# Side-chain choices in a minibinder against a bacterial ferredoxin domain protein

The target is a bacterial (2Fe-2S) ferredoxin domain-containing protein.

Target sequence: MEIDAELEAAARAAGVGRGEKHIFLCADASKPKCCDPAIGLQSWDFLKRRLGELGKEAPLILRTKADCLRVCIRGPVAVVYPDGVWYHSCTPEVLDRVVTEHLLGGSPVEEFRIRA

Starting binder: MWQLDIFYEEDGEVEFEMVEGESEEEMIKALKRIIREHPYLFIAYIFENGRNVAIYTQEDVEEILNR

Modelled complex:
């Protein structure tokens, strides 16, 4: 990768410059959920571990567990910003694809994307 | 179509609110109302026709209130 120009392009695709990419996952056990709280927390634990395993050279990806994302469909539900892309059925397997293909690769995982 | 998505901290938990409207001015008005009650930790995204056009956090409170 060329240092300056390619780094700037990768940073822009990952959301750095307008803020880092940030994934929010609905996984709070204390409020009504789009899925069983245990399943939501399983996905949250996976997401934390998966992002924590990224090396020092990986782009910064923020993650936050949210109480309710106001989407009452097949959960767990996640949303990625600044892209504004929402996902359903966010099991660990789906989240692994979201991290690899979307957060790192820049390409939304269309199969699980929620369309307005 | 304009949309404000905002996450803020309340009692140790992260809350989400979405506001839709017809102008940037409406989004800024909504943002001001929300951050008056939750000024300490928030992140807000404003979209115009699905495209993110602005990102605000608690570091921007003075700028927001002066708009």
């Amino acid at each position: 990768m060329e240092i300056d120009a390619e780094l700037e392009a990768a940073a822009r695709a990952a959301g750095v410059g307008r803020g880092e990419k940030h994934i929010f996952l609905c996984a709070d056990a204390s409020k009504p959920k789009c899925c069983d709280p245990a399943i939501g927390l399983q996905s949250w634990d996976f997401l934390k571990r998966r992002l924590g395993e990224l090396g020092k050279e990986a782009p910064l990806i923020l993650r936050t567990k949210a109480d309710c994302l106001r989407v009452c469909i097949r959960g767990p539900v996640a949303v990625v910003y600044p892209d504004g892309v929402w996902y359903h059925s966010c099991t660990p397997e789906v989240l692994d694809r979201v991290v690899t293909e979307h957060l790192l690769g820049g390409s939304p995982v269309e199969e699980f994307r929620i369309r307005a | 179509m304009w949309q404000l998505d905002i996450f803020y901290e309340e009692d140790g938990e992260v809350e989400f609110e979405m506001v839709e409207g017809e102008s940037e001015e409406e989004m800024i008005k909504a943002l001001k109302r929300i951050i008056r009650e939750h000024p300490y930790l928030f992140i807000a995204y404003i979209f115009e026709n699905g495209r993110n056009v602005a990102i605000y956090t608690q570091e921007d409170v003075e700028e927001i209130l002066n708009r």

All structures and effects here are computed rather than measured, with each effect drawn from a comparison of predicted interfaces.

## The binder's second strand and the target's acidic loops

The first mutant is E13K. Binder E13, on strand 2, rests against target D67, close to the negative charges of both that residue and target D28. Predicted binding is improved, and this becomes the working design. K13 still touches D67, forms a salt bridge with D28 and hydrogen-bonds to target S30. The likely reason is that attraction replaces repulsion.

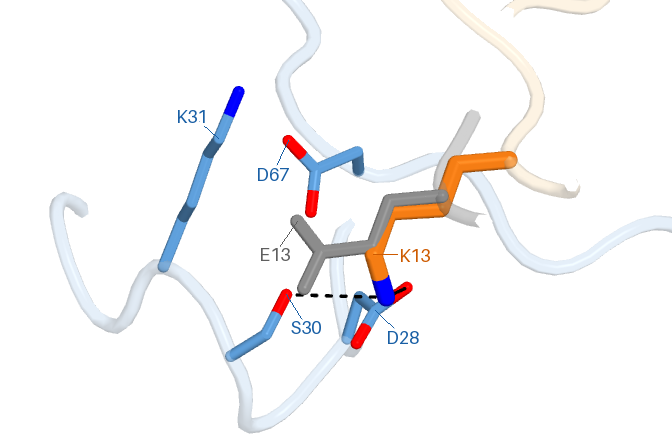
E13K near target D28, S30, K31 and D67, with the old side chain gray, the new one orange and target residues blue. Throughout, dashed lines are the polar contacts of just the one model drawn; the text follows the consensus of the predictions, so the two can differ.

V14I alters the neighboring valine, which touches target T64 and shares a backbone hydrogen bond with target D67. Predicted binding is essentially unchanged, so valine stays. Isoleucine keeps both interactions and also touches target A66, but its extra methyl group seems to add little.

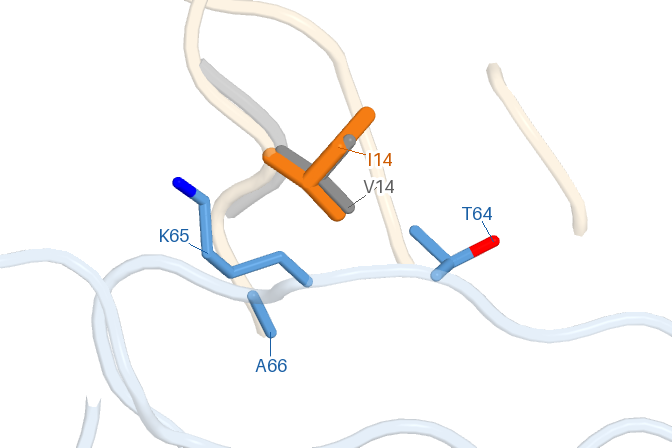
V14I beside target T64, K65 and A66.

## The sheet around target Y81

D5F replaces a strand 1 aspartate that lies against target Y81 and hydrogen-bonds to it. The predicted effect is strongly negative. The model cannot place this mutant reliably, so its contacts are unknown. Phenylalanine cannot supply the hydrogen bond and may be too bulky here.

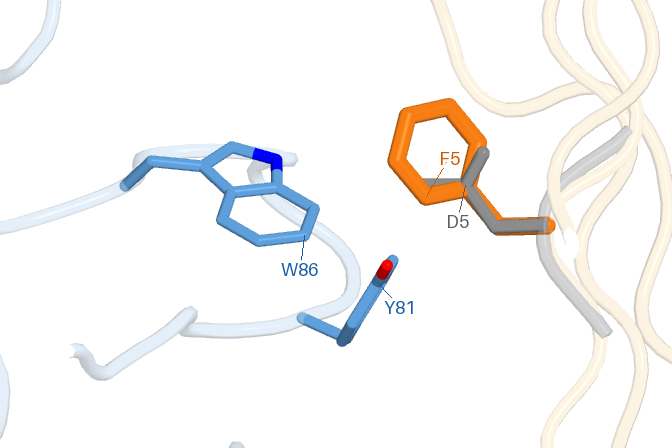
D5F laid onto the earlier design's pose, near target Y81 and W86.

On strand 3, F47M changes a ring that covers target Y81 and G84. Predicted binding is reduced. Methionine only grazes target P82 and G84, and binder K13 loses its salt bridge. A flexible chain probably fills this spot less well than a flat ring.

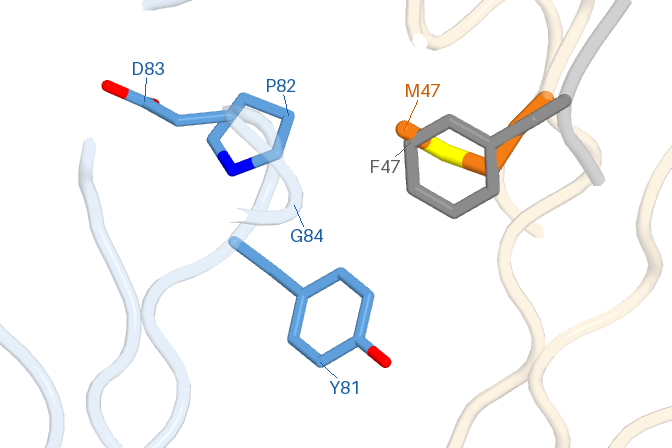
F47M beside target Y81, P82, D83 and G84.

## Target H22, F24 and the surrounding surface

I43Y changes a strand 3 residue that scarcely reaches target F24. The mutation is computed to be favorable and joins the working design. Y43 lies against target H22, suggesting that the longer aromatic side chain spans a gap. Binder Y45 trades target P82 for F24, while binder K13 and E15 gain contact with target D28 and D67, respectively.

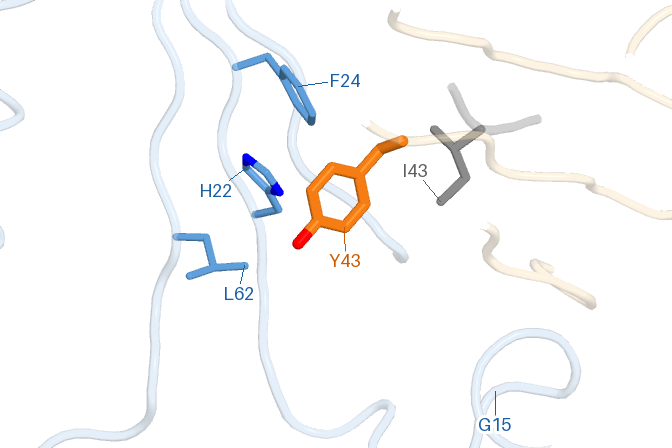
I43Y among target H22, F24 and L62.

In F42W+Y56E, the original F42 on strand 3 contacts target H22, F24 and T64, while Y56 on strand 4 has no stable target partner. Predicted binding is greatly reduced. Neither new residue holds a contact with the target, and binder K13 loses its salt bridge. Tryptophan may be too large, or E56 may unsettle the binder's fold; the two effects cannot be separated.

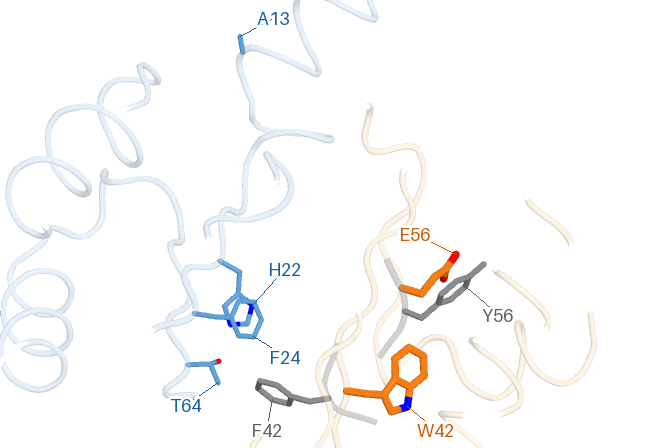
F42W+Y56E, with target H22, F24 and T64.

E17Q removes the charge from a strand 2 residue that only brushes target R70. The predicted effect is neutral, and E17 is retained. Glutamine makes equally faint contact, so the position appears peripheral.

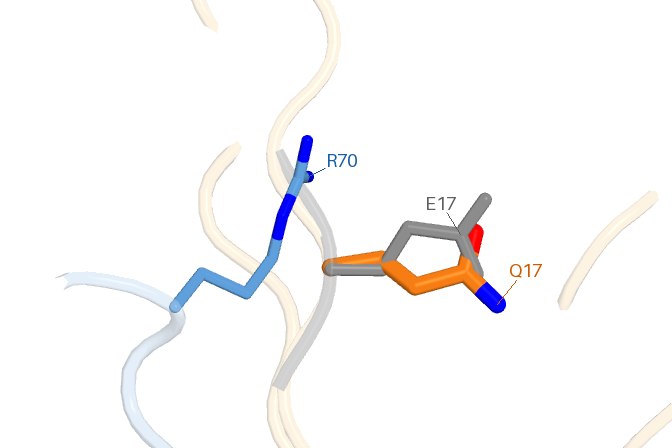
E17Q near target R70.

Y43N exchanges the ring lying on target H22 for a short amide. This mutant is less likely to bind, by the model. N43 hardly reaches H22, and binder F42 loses its contact with that histidine. Like isoleucine, asparagine is probably too short.

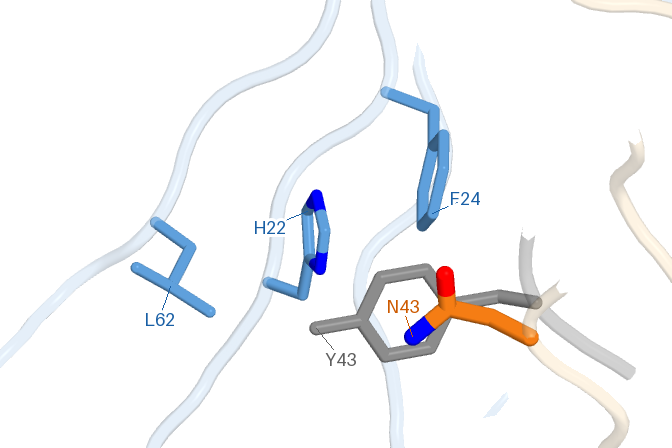
Y43N beside target H22, F24 and L62.

F42V puts a small branched residue in place of the ring that meets target H22, F24 and T64. The predicted effect is negative. Valine makes no lasting contact, presumably for lack of reach, and the salt bridge from binder K13 disappears.

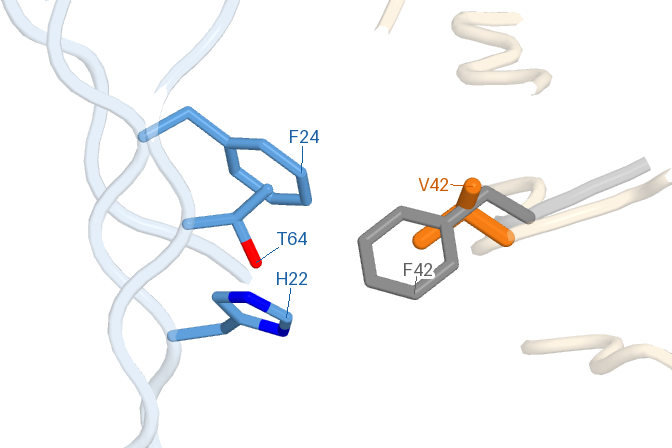
F42V facing target H22, F24 and T64.

Y45I replaces the strand 3 tyrosine that sits against target F24 and Y81. It is computed to be highly unfavorable. No dependable binding pose emerges, so the explanation is tentative: isoleucine may be unable to bridge the two target rings.

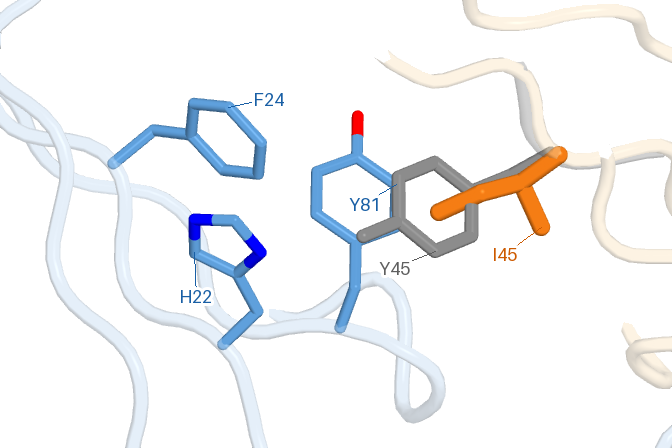
Y45I laid onto the earlier design's pose, near target H22, F24 and Y81.

## The acidic loops and the aromatic patch

K13H+Y45F alters two sites. Binder K13 touches target D28, S30 and D67, with a salt bridge to D28, and binder Y45 spans target F24 and Y81. Predicted binding is reduced. H13 makes only a hydrogen bond to D28. F45 keeps both ring contacts, but binder F42 loses target H22 and F24. The missing charge, the missing hydroxyl or both could be responsible.

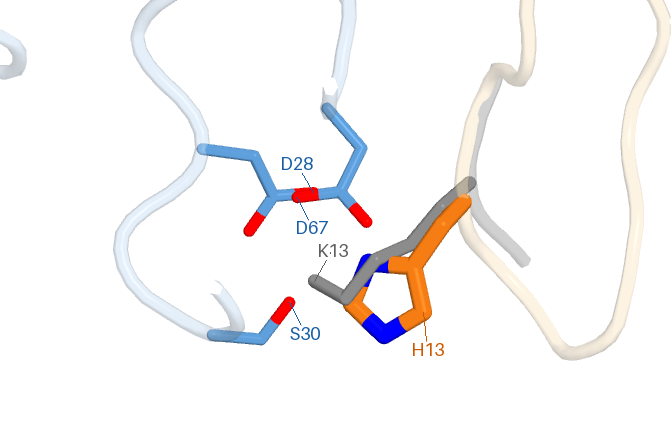
K13H beside target D28, S30 and D67.

K13H+I55T pairs the same replacement of the salt-bridging lysine with a change on strand 4, where I55 just skims target R12. Predicted binding is about unchanged, and neither mutation is kept. H13 hydrogen-bonds to target D28 and touches target D67, while T55 has no consistent contact. Histidine thus seems tolerable, which casts suspicion on Y45F in the previous mutant, although neither pair isolates a mutation.

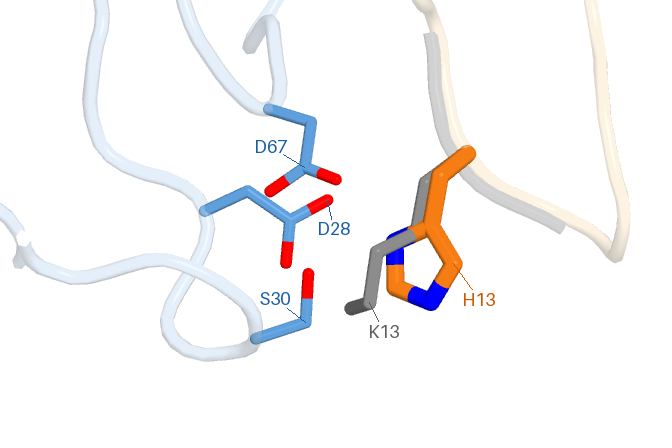
K13H with target D28, S30 and D67.

Y45V shortens the side chain that spans target F24 and Y81. The mutation is computed to be unfavorable. Valine keeps only Y81, which binder Y43 now also touches, and binder F42 loses target H22. Both branched replacements suggest that a ring fits better, but the contacts do not explain why valine costs less than isoleucine.

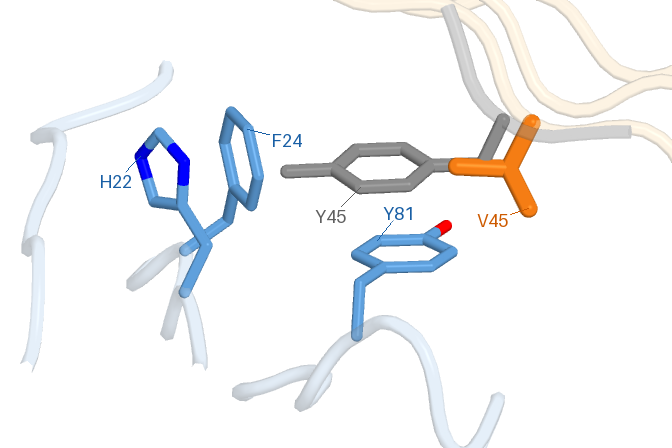
Y45V near target H22, F24 and Y81.

F42L keeps a sizable hydrophobic residue where phenylalanine meets target H22, F24 and T64. By the model, the mutant is less likely to bind. Leucine holds none of these contacts, and binder K13 loses its salt bridge. Hydrophobicity alone is apparently not enough.

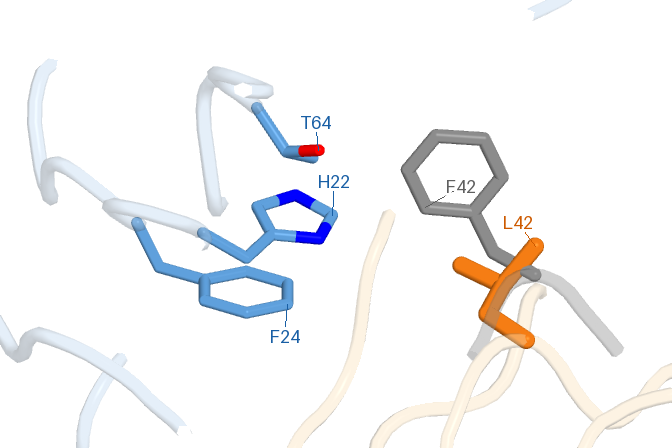
F42L opposite target H22, F24 and T64.

F42R swaps the same ring, with its three target partners, for a long, charged chain. Predicted binding is reduced. Arginine merely brushes target T64; it has length but probably lacks the nonpolar face this patch favors.

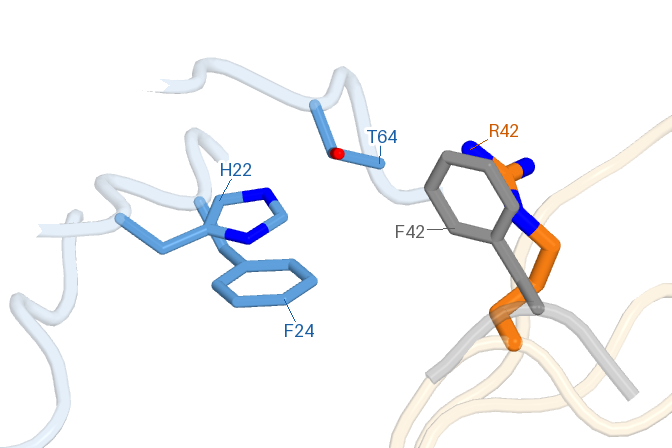
F42R beside target H22, F24 and T64.

## The strand edge at target T64 to D67 and its neighbors

V14I+E15K changes adjacent strand 2 residues. Binder V14 now touches target T64 and A66 and pairs with the backbone of target D67, while binder E15 lies against D67 despite their like charges. The predicted effect is positive, and both mutations enter the working design. I14 preserves valine's contacts, and K15 forms a salt bridge with D67. Binder K13 leaves D67 and gains a hydrogen bond to the backbone of target D28. Since V14I alone is neutral in an earlier background, the charge reversal is the likelier cause.

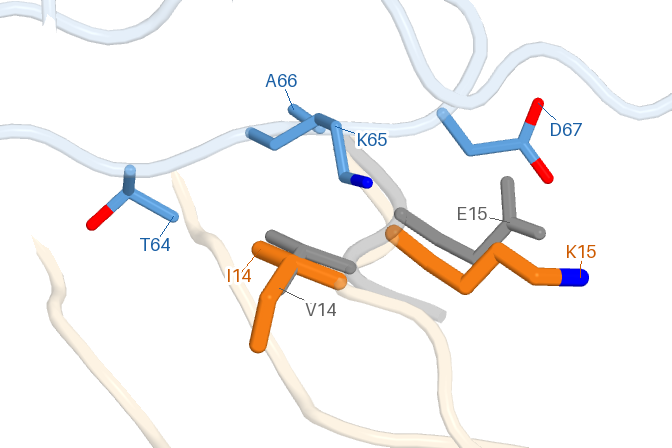
V14I+E15K along target T64, K65, A66 and D67.

F42T introduces a small polar residue where the ring contacts target H22, F24 and T64. It is computed to be unfavorable. Threonine finds no stable partner, probably because, like valine, it cannot reach across the patch.

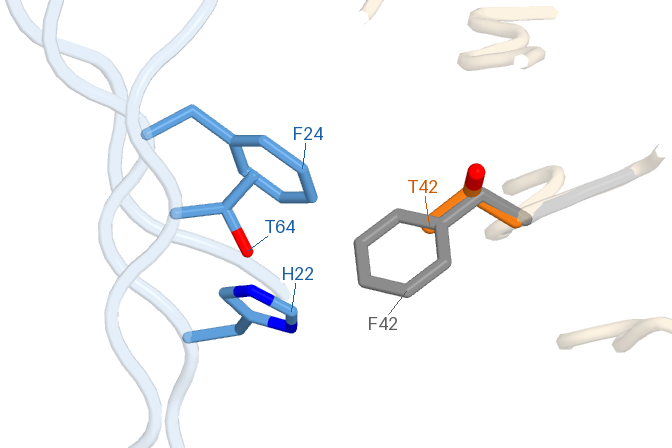
F42T near target H22, F24 and T64.

K13V+F47T replaces both the lysine bonded to target D28 and S30 and the ring covering target Y81 and G84. This mutant is far less likely to bind, by the model. V13 touches only target D67, and T47 makes no persistent contact. Binder F7 also loses target L69, and binder F42 loses target H22 and F24. Weakening two separate sites may loosen the whole interface, though each mutation's share is unknown.

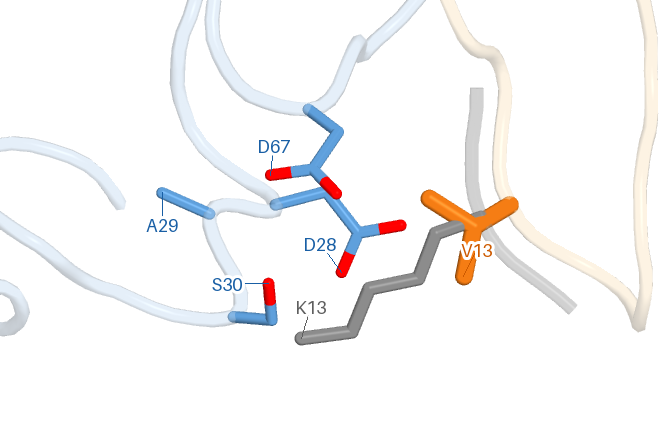
K13V among target D28, A29, S30 and D67.

I14T adds a hydroxyl where isoleucine touches target T64 and A66 and pairs with the backbone of target D67. Predicted binding is reduced. Threonine keeps these interactions, yet binder F42 loses all three of its target partners. A nonpolar residue at position 14, whether valine or isoleucine, may help seat that ring.

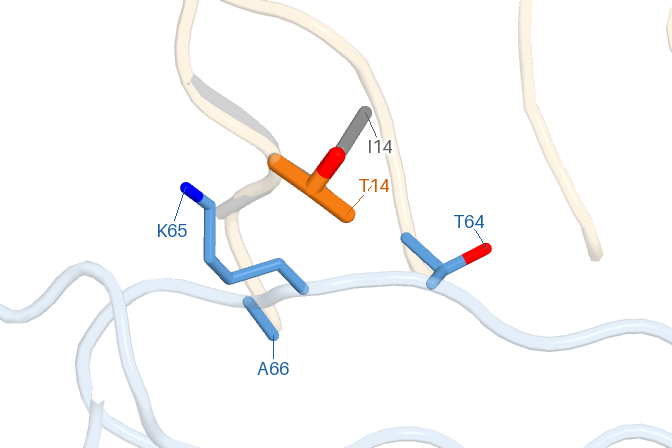
I14T beside target T64, K65 and A66.

## The whole interface

The best design of the series carries E13K+V14I+E15K+I43Y. Its predicted binding is greatly improved over the start, and its interface is modelled with confidence.

Final binder: MWQLDIFYEEDGKIKFEMVEGESEEEMIKALKRIIREHPYLFYAYIFENGRNVAIYTQEDVEEILNR

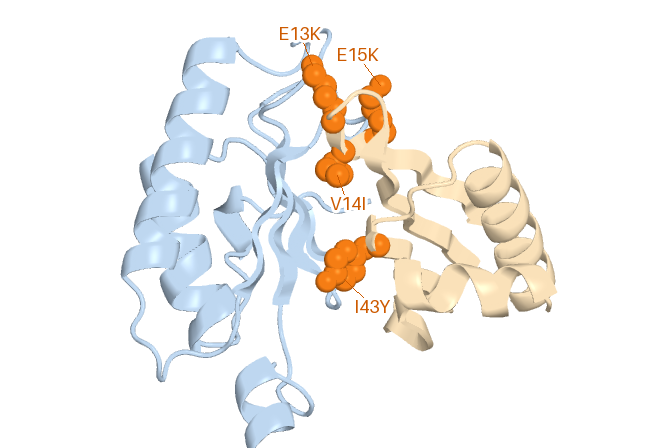
The final complex, with the target pale blue, the binder pale orange and side chains that differ from the start as orange spheres.

Along binder strand 2, the predictions favor lysines at 13 and 15, facing target D28 and D67, although histidine appears tolerable at 13. Between them, valine or isoleucine at 14 covers target T64 and A66 while its backbone bonds to D67.

Across the target's sheet, they favor aromatic rings on binder strand 3: F42 against target H22, F24 and T64, Y43 against H22, Y45 against F24 and Y81, and F47 against Y81 and G84. The small, polar binder D5 adds a hydrogen bond to target Y81. Binder F7, F16 and N52 also make contacts, but their preferences are untested.

The predictions argue against acidic residues facing the target's aspartates, a bulky ring at 5, a polar residue at 14, and non-aromatic side chains at 42, 43, 45 or 47, even hydrophobic ones.